User: The target is a YtkA-like domain-containing protein from an unclassified Bradyrhizobium: MRTIVCMLVAVAALTAGYPQAAHGQVRAKAAVTCVSAGQVLEYDCTIRLANARSGEPLSGLTVSVGADMPSMPGMHNVRAVKATEQAEKGAYKVRLELEMHGDWAVQIDLRGAVRDRVISMLRFEEADVTDVKPSSGRRGH

The starting design is a 65-residue minibinder: SRRERFMRDVREFVGVLAELHDRYGLSEDELVRLLAAFIFVNYGLRPNPNDARWLLRDVWREVRQ

This is the structural model for those sequences.
Amino acid sequence: MRTIVCMLVAVAALTAGYPQAAHGQVRAKAAVTCVSAGQVLEYDCTIRLANARSGEPLSGLTVSVGADMPSMPGMHNVRAVKATEQAEKGAYKVRLELEMHGDWAVQIDLRGAVRDRVISMLRFEEADVTDVKPSSGRRGH
Amino acid sequence: SRRERFMRDVREFVGVLAELHDRYGLSEDELVRLLAAFIFVNYGLRPNPNDARWLLRDVWREVRQ
């Protein structure tokens, strides 16, 4: 009889046997700007990706963009959609269709020369989209 | 799915809230508190105030069509 133990060991062996090249892994940072697309709950978002250390724009990536609502986990999510690379280096555009207004965690998954996941917290209103910053001025609590 | 059931329940409840508002003139704050209570009792969730208010507004428009 085949057992679940064999699958768990195989998963652990794969992760342990092929360590990622930590010193060569590029980390990304993202600047996300969204504007109303003129239809309810539709937004055109521009994602500018850069190397987190050098600031160099990251071109040629496969960029998938999804979203969920942290305050109602599992109740609202937007299936990832591919962003389209723009002529501006490191810039990618995507149309987001949300289920409601409010605070969304926009999840940016990168594949290609850079493999990373970047999360941007945004507040989506009818006309305005603003950053929801983790309290950047608050320390120690 | 649980997600589809959640939104169906919310739409139904907001429909009731709209009727109560029409009849008794409840404030938006009172309606948001009632919706938040419904969500907590039935789903164990506590949306932040901004999201709860937007959920009410967005669903309210939907049920009034």

Where does it sit?

Advisor: Mostly on target loops. Binder helix 1 and a binder loop cover target M72 and M75, while helix 3 lies along target M100 to D103 and reaches R123, E125 and E126. All structures and outcomes here are computed rather than measured, with each effect coming from a comparison of predicted interfaces. Every design is made from, and compared with, the best one so far, called the reference.

User: Binder R3 touches target M75, N77 and E99, binder P47 rests on target M72, and binder D51 contacts target M69, S71 and D103. What do R3N, P47L and D51A do together?

Advisor: They give a large predicted loss. The binder has no reliable placement, so its new contacts are unknown, and no single change can be blamed.

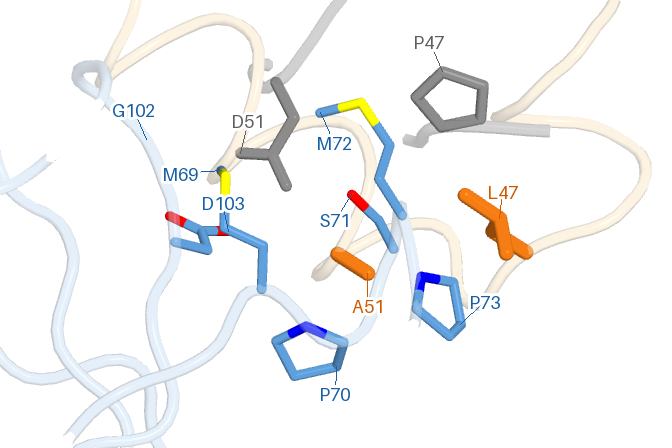
D51A and P47L overlaid on the reference pose, with old side chains gray, new ones orange, and target residues, including S71, M72 and D103, blue. Dashes in these pictures mark polar contacts in a single prediction; a bond that most other predictions lack is treated as absent in the text.

User: In helix 1, binder F6 lies against target M72 and M75. What about F6W?

Advisor: Predicted affinity falls sharply, and the binding position becomes uncertain. The larger ring may be hard to accommodate in this sequence.

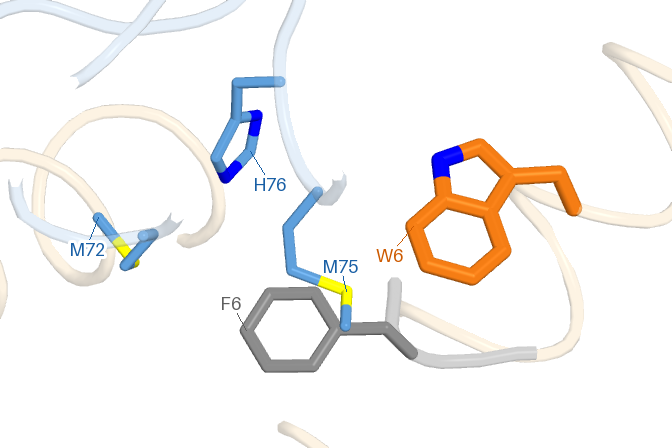
F6W laid onto the reference pose beside target M72, M75 and H76.

User: Binder W54, in helix 3, touches target H101, E125 and E126. What if W54Q joins F6I and P47D, both beside target M72?

Advisor: This is a much poorer predicted binder, with no dependable pose. Losing aromatic surface and putting a charge beside methionine could both hurt, but the effects are not separated.

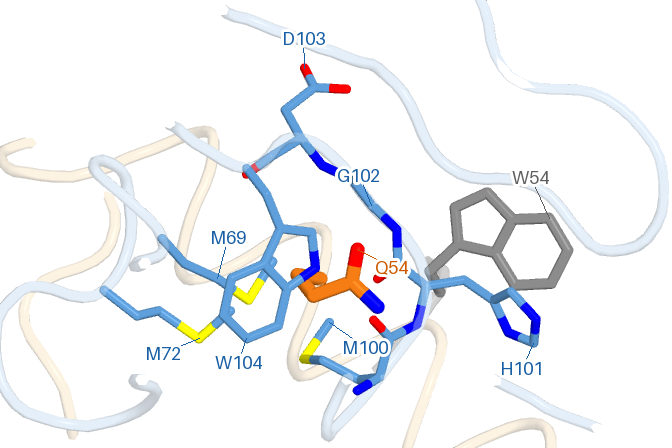
W54Q superimposed on the reference pose near target M100, H101 and D103.

User: Binder R3 leans on target M75, hydrogen-bonds to its backbone and to N77, and forms a salt bridge with E99. How does R3K fare?

Advisor: Predicted affinity rises, and this design becomes the reference. Binder K3 keeps those contacts except the backbone hydrogen bond. Lysine preserves the positive charge that suits target E99, though the contacts do not explain its advantage.

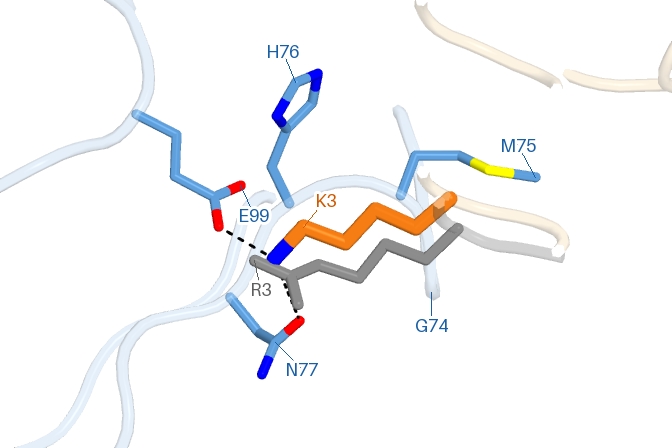
R3K with target M75, N77 and E99.

User: In helix 3, binder D58 sits against target H101, hydrogen-bonding to its backbone and side chain. What follows from D58N?

Advisor: The modelled interaction gets weaker. Binder N58 only grazes target E99 and M100. Binder N50 also loses its hydrogen bond to target D103, and binder R61 its salt bridge to target E126. A carboxylate accepts hydrogen bonds through both oxygens, so it probably anchors this helix better than an amide.

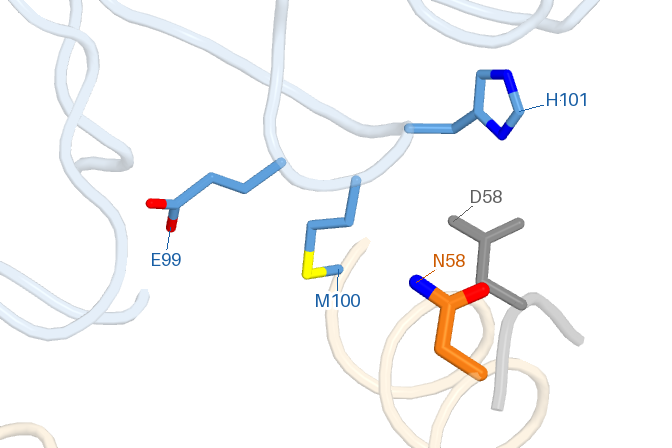
D58N beside target E99, M100 and H101.

User: With K3 in place, binder F6 still contacts target M72 and M75. What does F6W do here?

Advisor: It again brings a large predicted loss and no trustworthy pose. Lysine at binder position 3 is evidently not enough to accommodate the tryptophan.

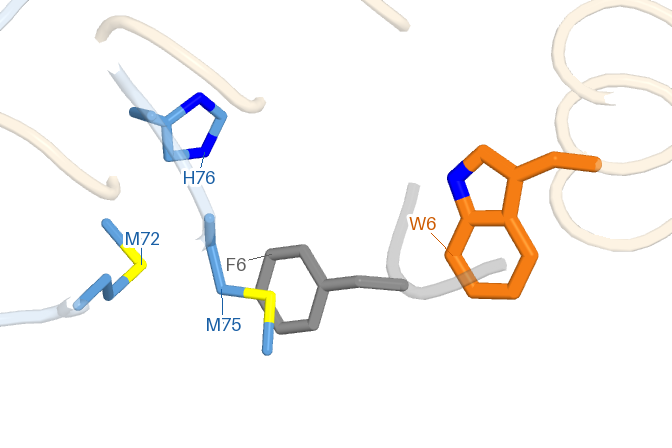
F6W overlaid on the reference pose with target M72, M75 and H76.

User: Suppose K3R, F6Y and D58G come together, altering the side chains that meet target E99, M72 and H101, respectively?

Advisor: The modelled interaction gets far weaker, and the binder cannot be placed with confidence. Glycine removes the carboxylate and tends to destabilize helices, but its share of the loss is unknown.

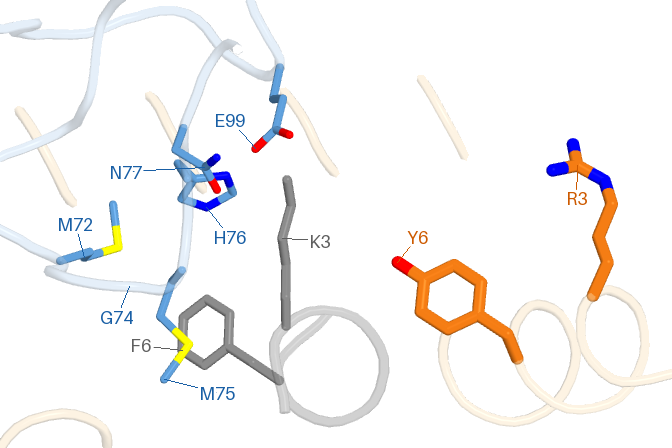
K3R and F6Y laid onto the reference pose near target M72, M75, N77 and E99.

User: Binder D51 touches target M69 and hydrogen-bonds to target S71 and the D103 backbone, close to D103's own negative charge. What about D51N?

Advisor: Predicted affinity falls steeply, leaving no reliable pose. Neutralizing the side chain should ease repulsion, so the result suggests that aspartate's hydrogen bonding matters more.

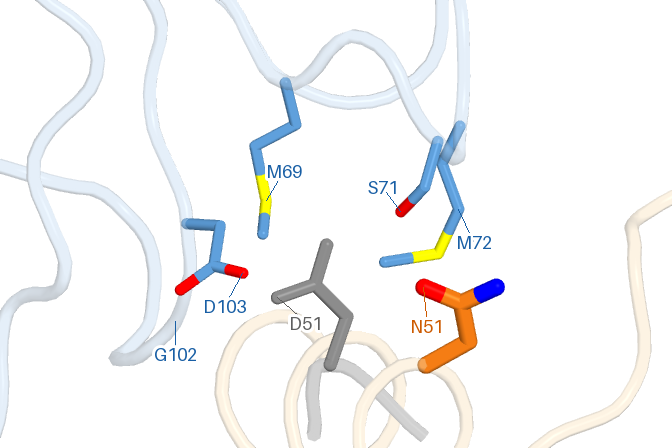
D51N superimposed on the reference pose beside target M69, S71 and D103.

User: Next door, binder N50 hydrogen-bonds to target D103 and rests against target R123. How does N50K compare?

Advisor: It is a much poorer predicted binder. Binder K50 still touches target R123, but the hydrogen bond is gone and positive charges now sit close together. Repulsion is a likely contributor.

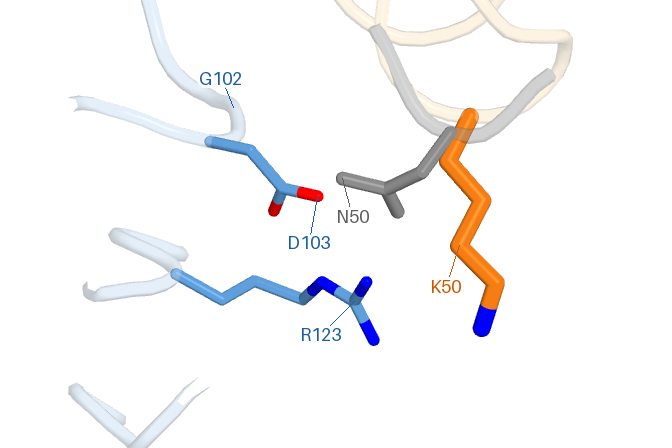
N50K with target G102, D103 and R123.

User: What does F6I do alone, replacing the ring that lies on target M72 and M75?

Advisor: The predicted loss is large. Binder I6 reaches only target M75, and binder L45 also loses target M72, although binder D58 picks up target M100. The shorter, branched side chain probably covers the methionines less well.

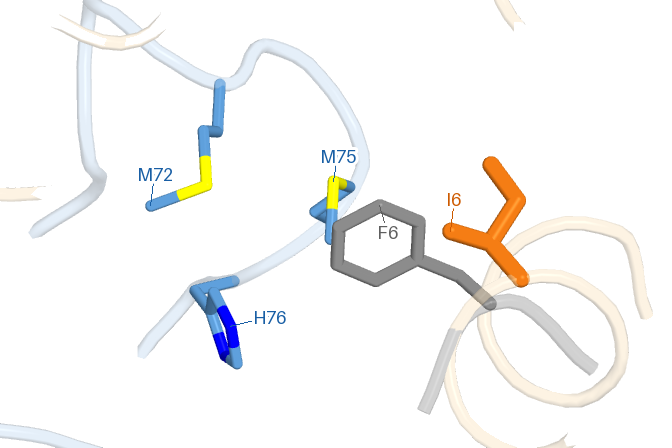
F6I beside target M72, M75 and H76.

User: Consider F6W, F40R and N50H together. Binder F6 meets those methionines, binder F40 in helix 2 has no steady target contact, and binder N50 meets target D103 and R123.

Advisor: The modelled interaction gets stronger, and all three changes join K3 in the reference. Binder W6 keeps both methionines and adds packing and a hydrogen bond with target H76. Binder H50 lies against target G102 and R123, while binder R40 makes no lasting contact. Target S71 gains a backbone hydrogen bond with binder N48 and packing from binder D51.

Tryptophan offers a ring NH that phenylalanine lacks. Since F6W alone brings large predicted losses, its fit seems to depend on one or both companions, and no single change can take the credit.

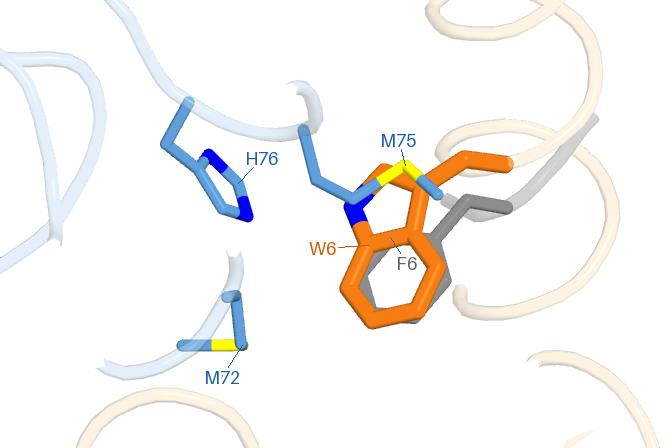
F6W among target M72, M75 and H76.

User: Binder D51 now rests on target M69 and S71, with its hydrogen bonds intact. What does D51N do in this setting?

Advisor: Predicted affinity falls a long way. Binder N51 touches target M69, G102 and D103 and keeps the D103 backbone bond, but lets go of S71. Binder W54 gains target G102, yet binder W6 and N48 lose their hydrogen bonds to the target, and binder Y43 leaves target M75. Aspartate's bond to target S71 may help align the wider interface.

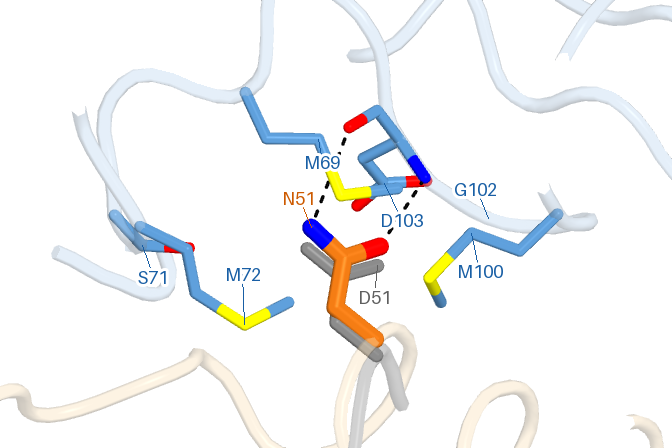
D51N with target M69, S71, G102 and D103.

User: Toward the end of helix 3, binder R61 forms a salt bridge with target E126. What happens with R61H?

Advisor: Predicted affinity is essentially unchanged, and the reference keeps R61. Binder H61 has no consistent target contact, which suggests that the salt bridge contributes little.

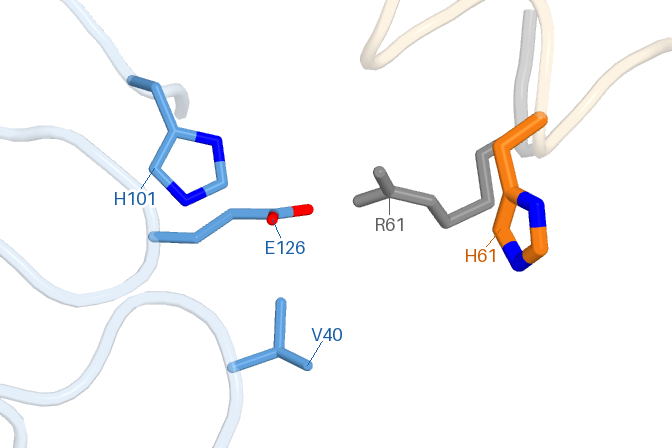
R61H near target V40, H101 and E126.

User: In the binder loop, L45 covers target M72 and M75, and R46 just brushes target S71. Binder L55 in helix 3 meets target M100. What about L45V, R46Y and L55K?

Advisor: Together they make a far poorer predicted binder whose placement is uncertain. Shortening one leucine and replacing another with a charged residue could spoil the methionine packing, though neither effect is isolated.

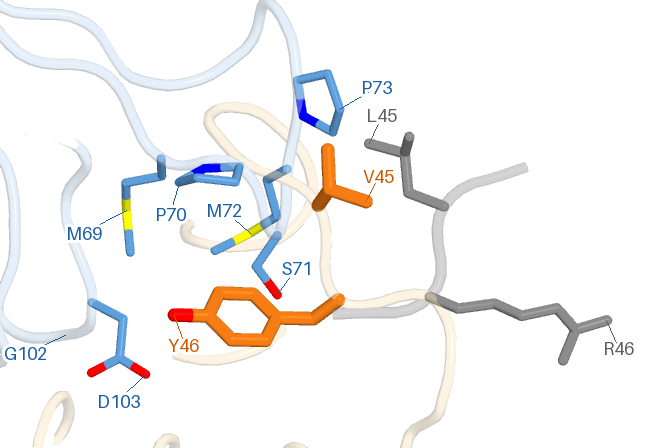
L45V and R46Y overlaid on the reference pose near target S71, M72 and P73.

User: And L55I alone, at that contact with target M100?

Advisor: The modelled interaction gets much weaker. Binder I55 keeps target M100 and adds M72, while binder K3 loses its hydrogen bond to target N77. Branching near the backbone may suit the helix less well, but the contacts do not explain so large an effect.

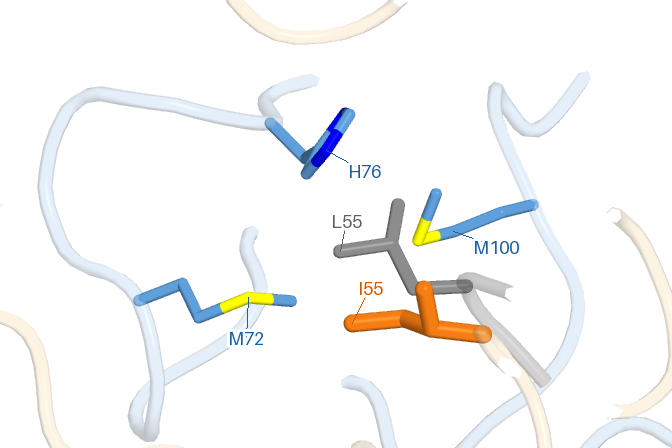
L55I beside target M72, H76 and M100.

User: Binder P47 sits in the loop against target M72. How does P47I fare?

Advisor: It gives a predicted loss. Binder I47 touches target S71 as well as M72, but binder L45 slips off that methionine. Proline's rigidity may hold the loop in a useful shape.

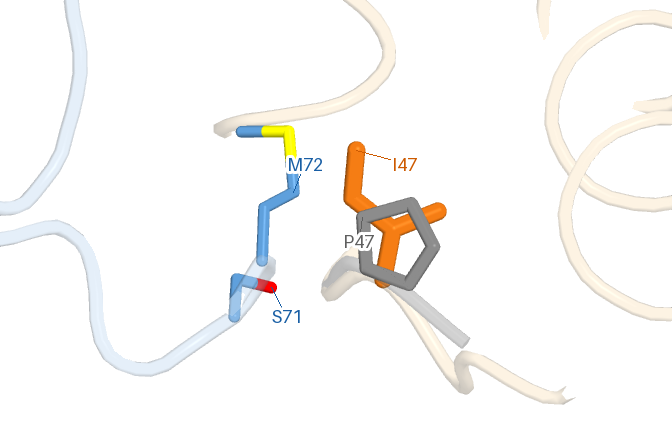
P47I with target S71 and M72.

User: What if P47V, D51E and L55F are combined, at the contacts with target M72, S71 and M100, respectively?

Advisor: Predicted affinity falls heavily, and no dependable pose emerges. Glutamate keeps the charge and phenylalanine stays nonpolar, so shape may be the difficulty, but any of the changes could be responsible.

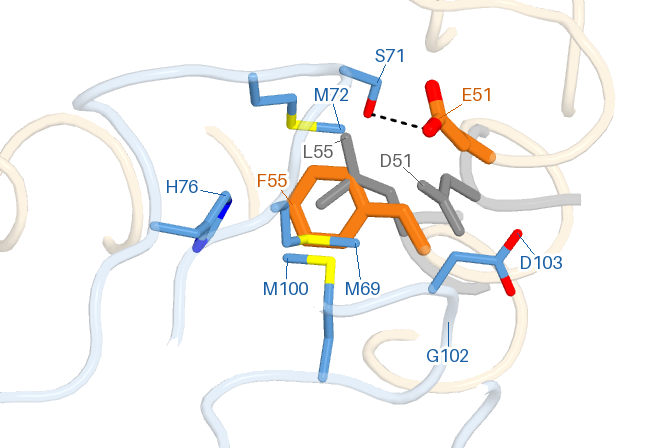
D51E and L55F laid onto the reference pose near target S71, M72, M100 and D103.

User: In the current reference, binder D58 touches target M100 and H101 and hydrogen-bonds to the latter. What does D58N do now?

Advisor: The result is a large predicted loss. Binder N58 retains only target M100. Target S71 loses its bond with binder N48 and its packing with binder D51, and binder R61's salt bridge breaks. As before, the amide seems unable to hold target H101.

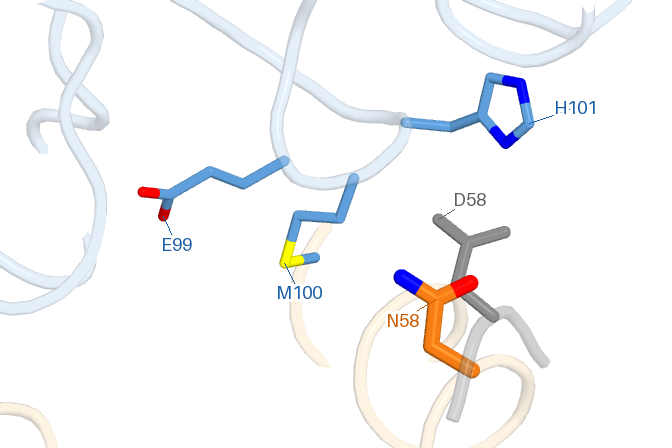
D58N near target E99, M100 and H101.

User: In helix 2, binder Y43 rests on target M75. What is the effect of Y43H?

Advisor: It is a better predicted binder and becomes the reference. Binder H43 has no steady target contact. Binder W6 stops packing on target H76, and target S71 loses the binder N48 bond and binder D51 packing. These contacts do not account for the gain.

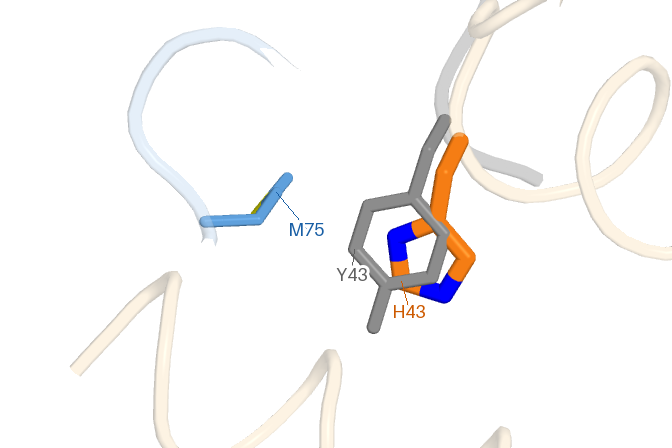
Y43H beside target M75.

User: Which design is best overall?

Advisor: The one carrying R3K, F6W, F40R, Y43H and N50H: SRKERWMRDVREFVGVLAELHDRYGLSEDELVRLLAAFIRVNHGLRPNPHDARWLLRDVWREVRQ

It is a far better predicted binder than the starting design, with a confidently modelled interface.

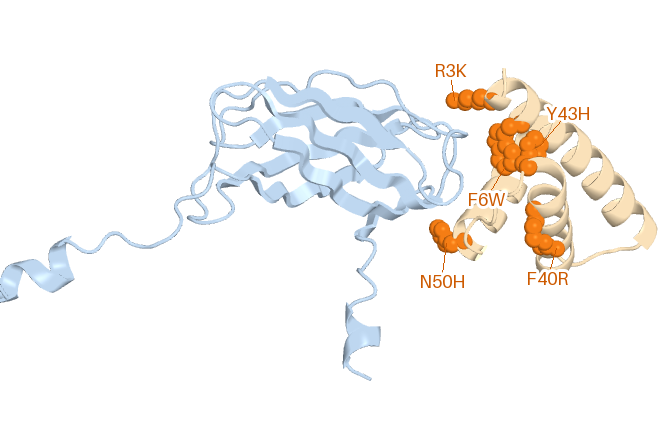
The whole final complex, with the target pale blue, the binder pale orange, and side chains that differ from the start as orange spheres.

User: What does this target want from a binder?

Advisor: The predictions favor nonpolar cover for its methionines, with closely fitted polar anchors alongside. Binder W6, L45 and P47 cover the patch formed by target M72 and M75, and binder L55 covers target M100. Binder position 6 favors an aromatic ring, though tryptophan is favored only in designs that also carry R40 and H50. Binder W54 spans target H101, E125 and E126, but neither it nor L45 is changed alone.

The clearest polar preferences are aspartate at binder position 51, for target S71 and the D103 backbone, and at binder position 58, for target H101. Lysine is preferred to arginine at binder position 3, opposite target E99. Binder H50 hydrogen-bonds to target R123 and E125 in the final model. Histidine is also favored at binder position 43, for unclear reasons, while binder R61's salt bridge appears dispensable.

On the binder, the predictions argue against asparagine at 51 or 58, lysine at 50, and isoleucine at 6, 47 or 55. Even changes that look conservative can cost much predicted affinity at this site.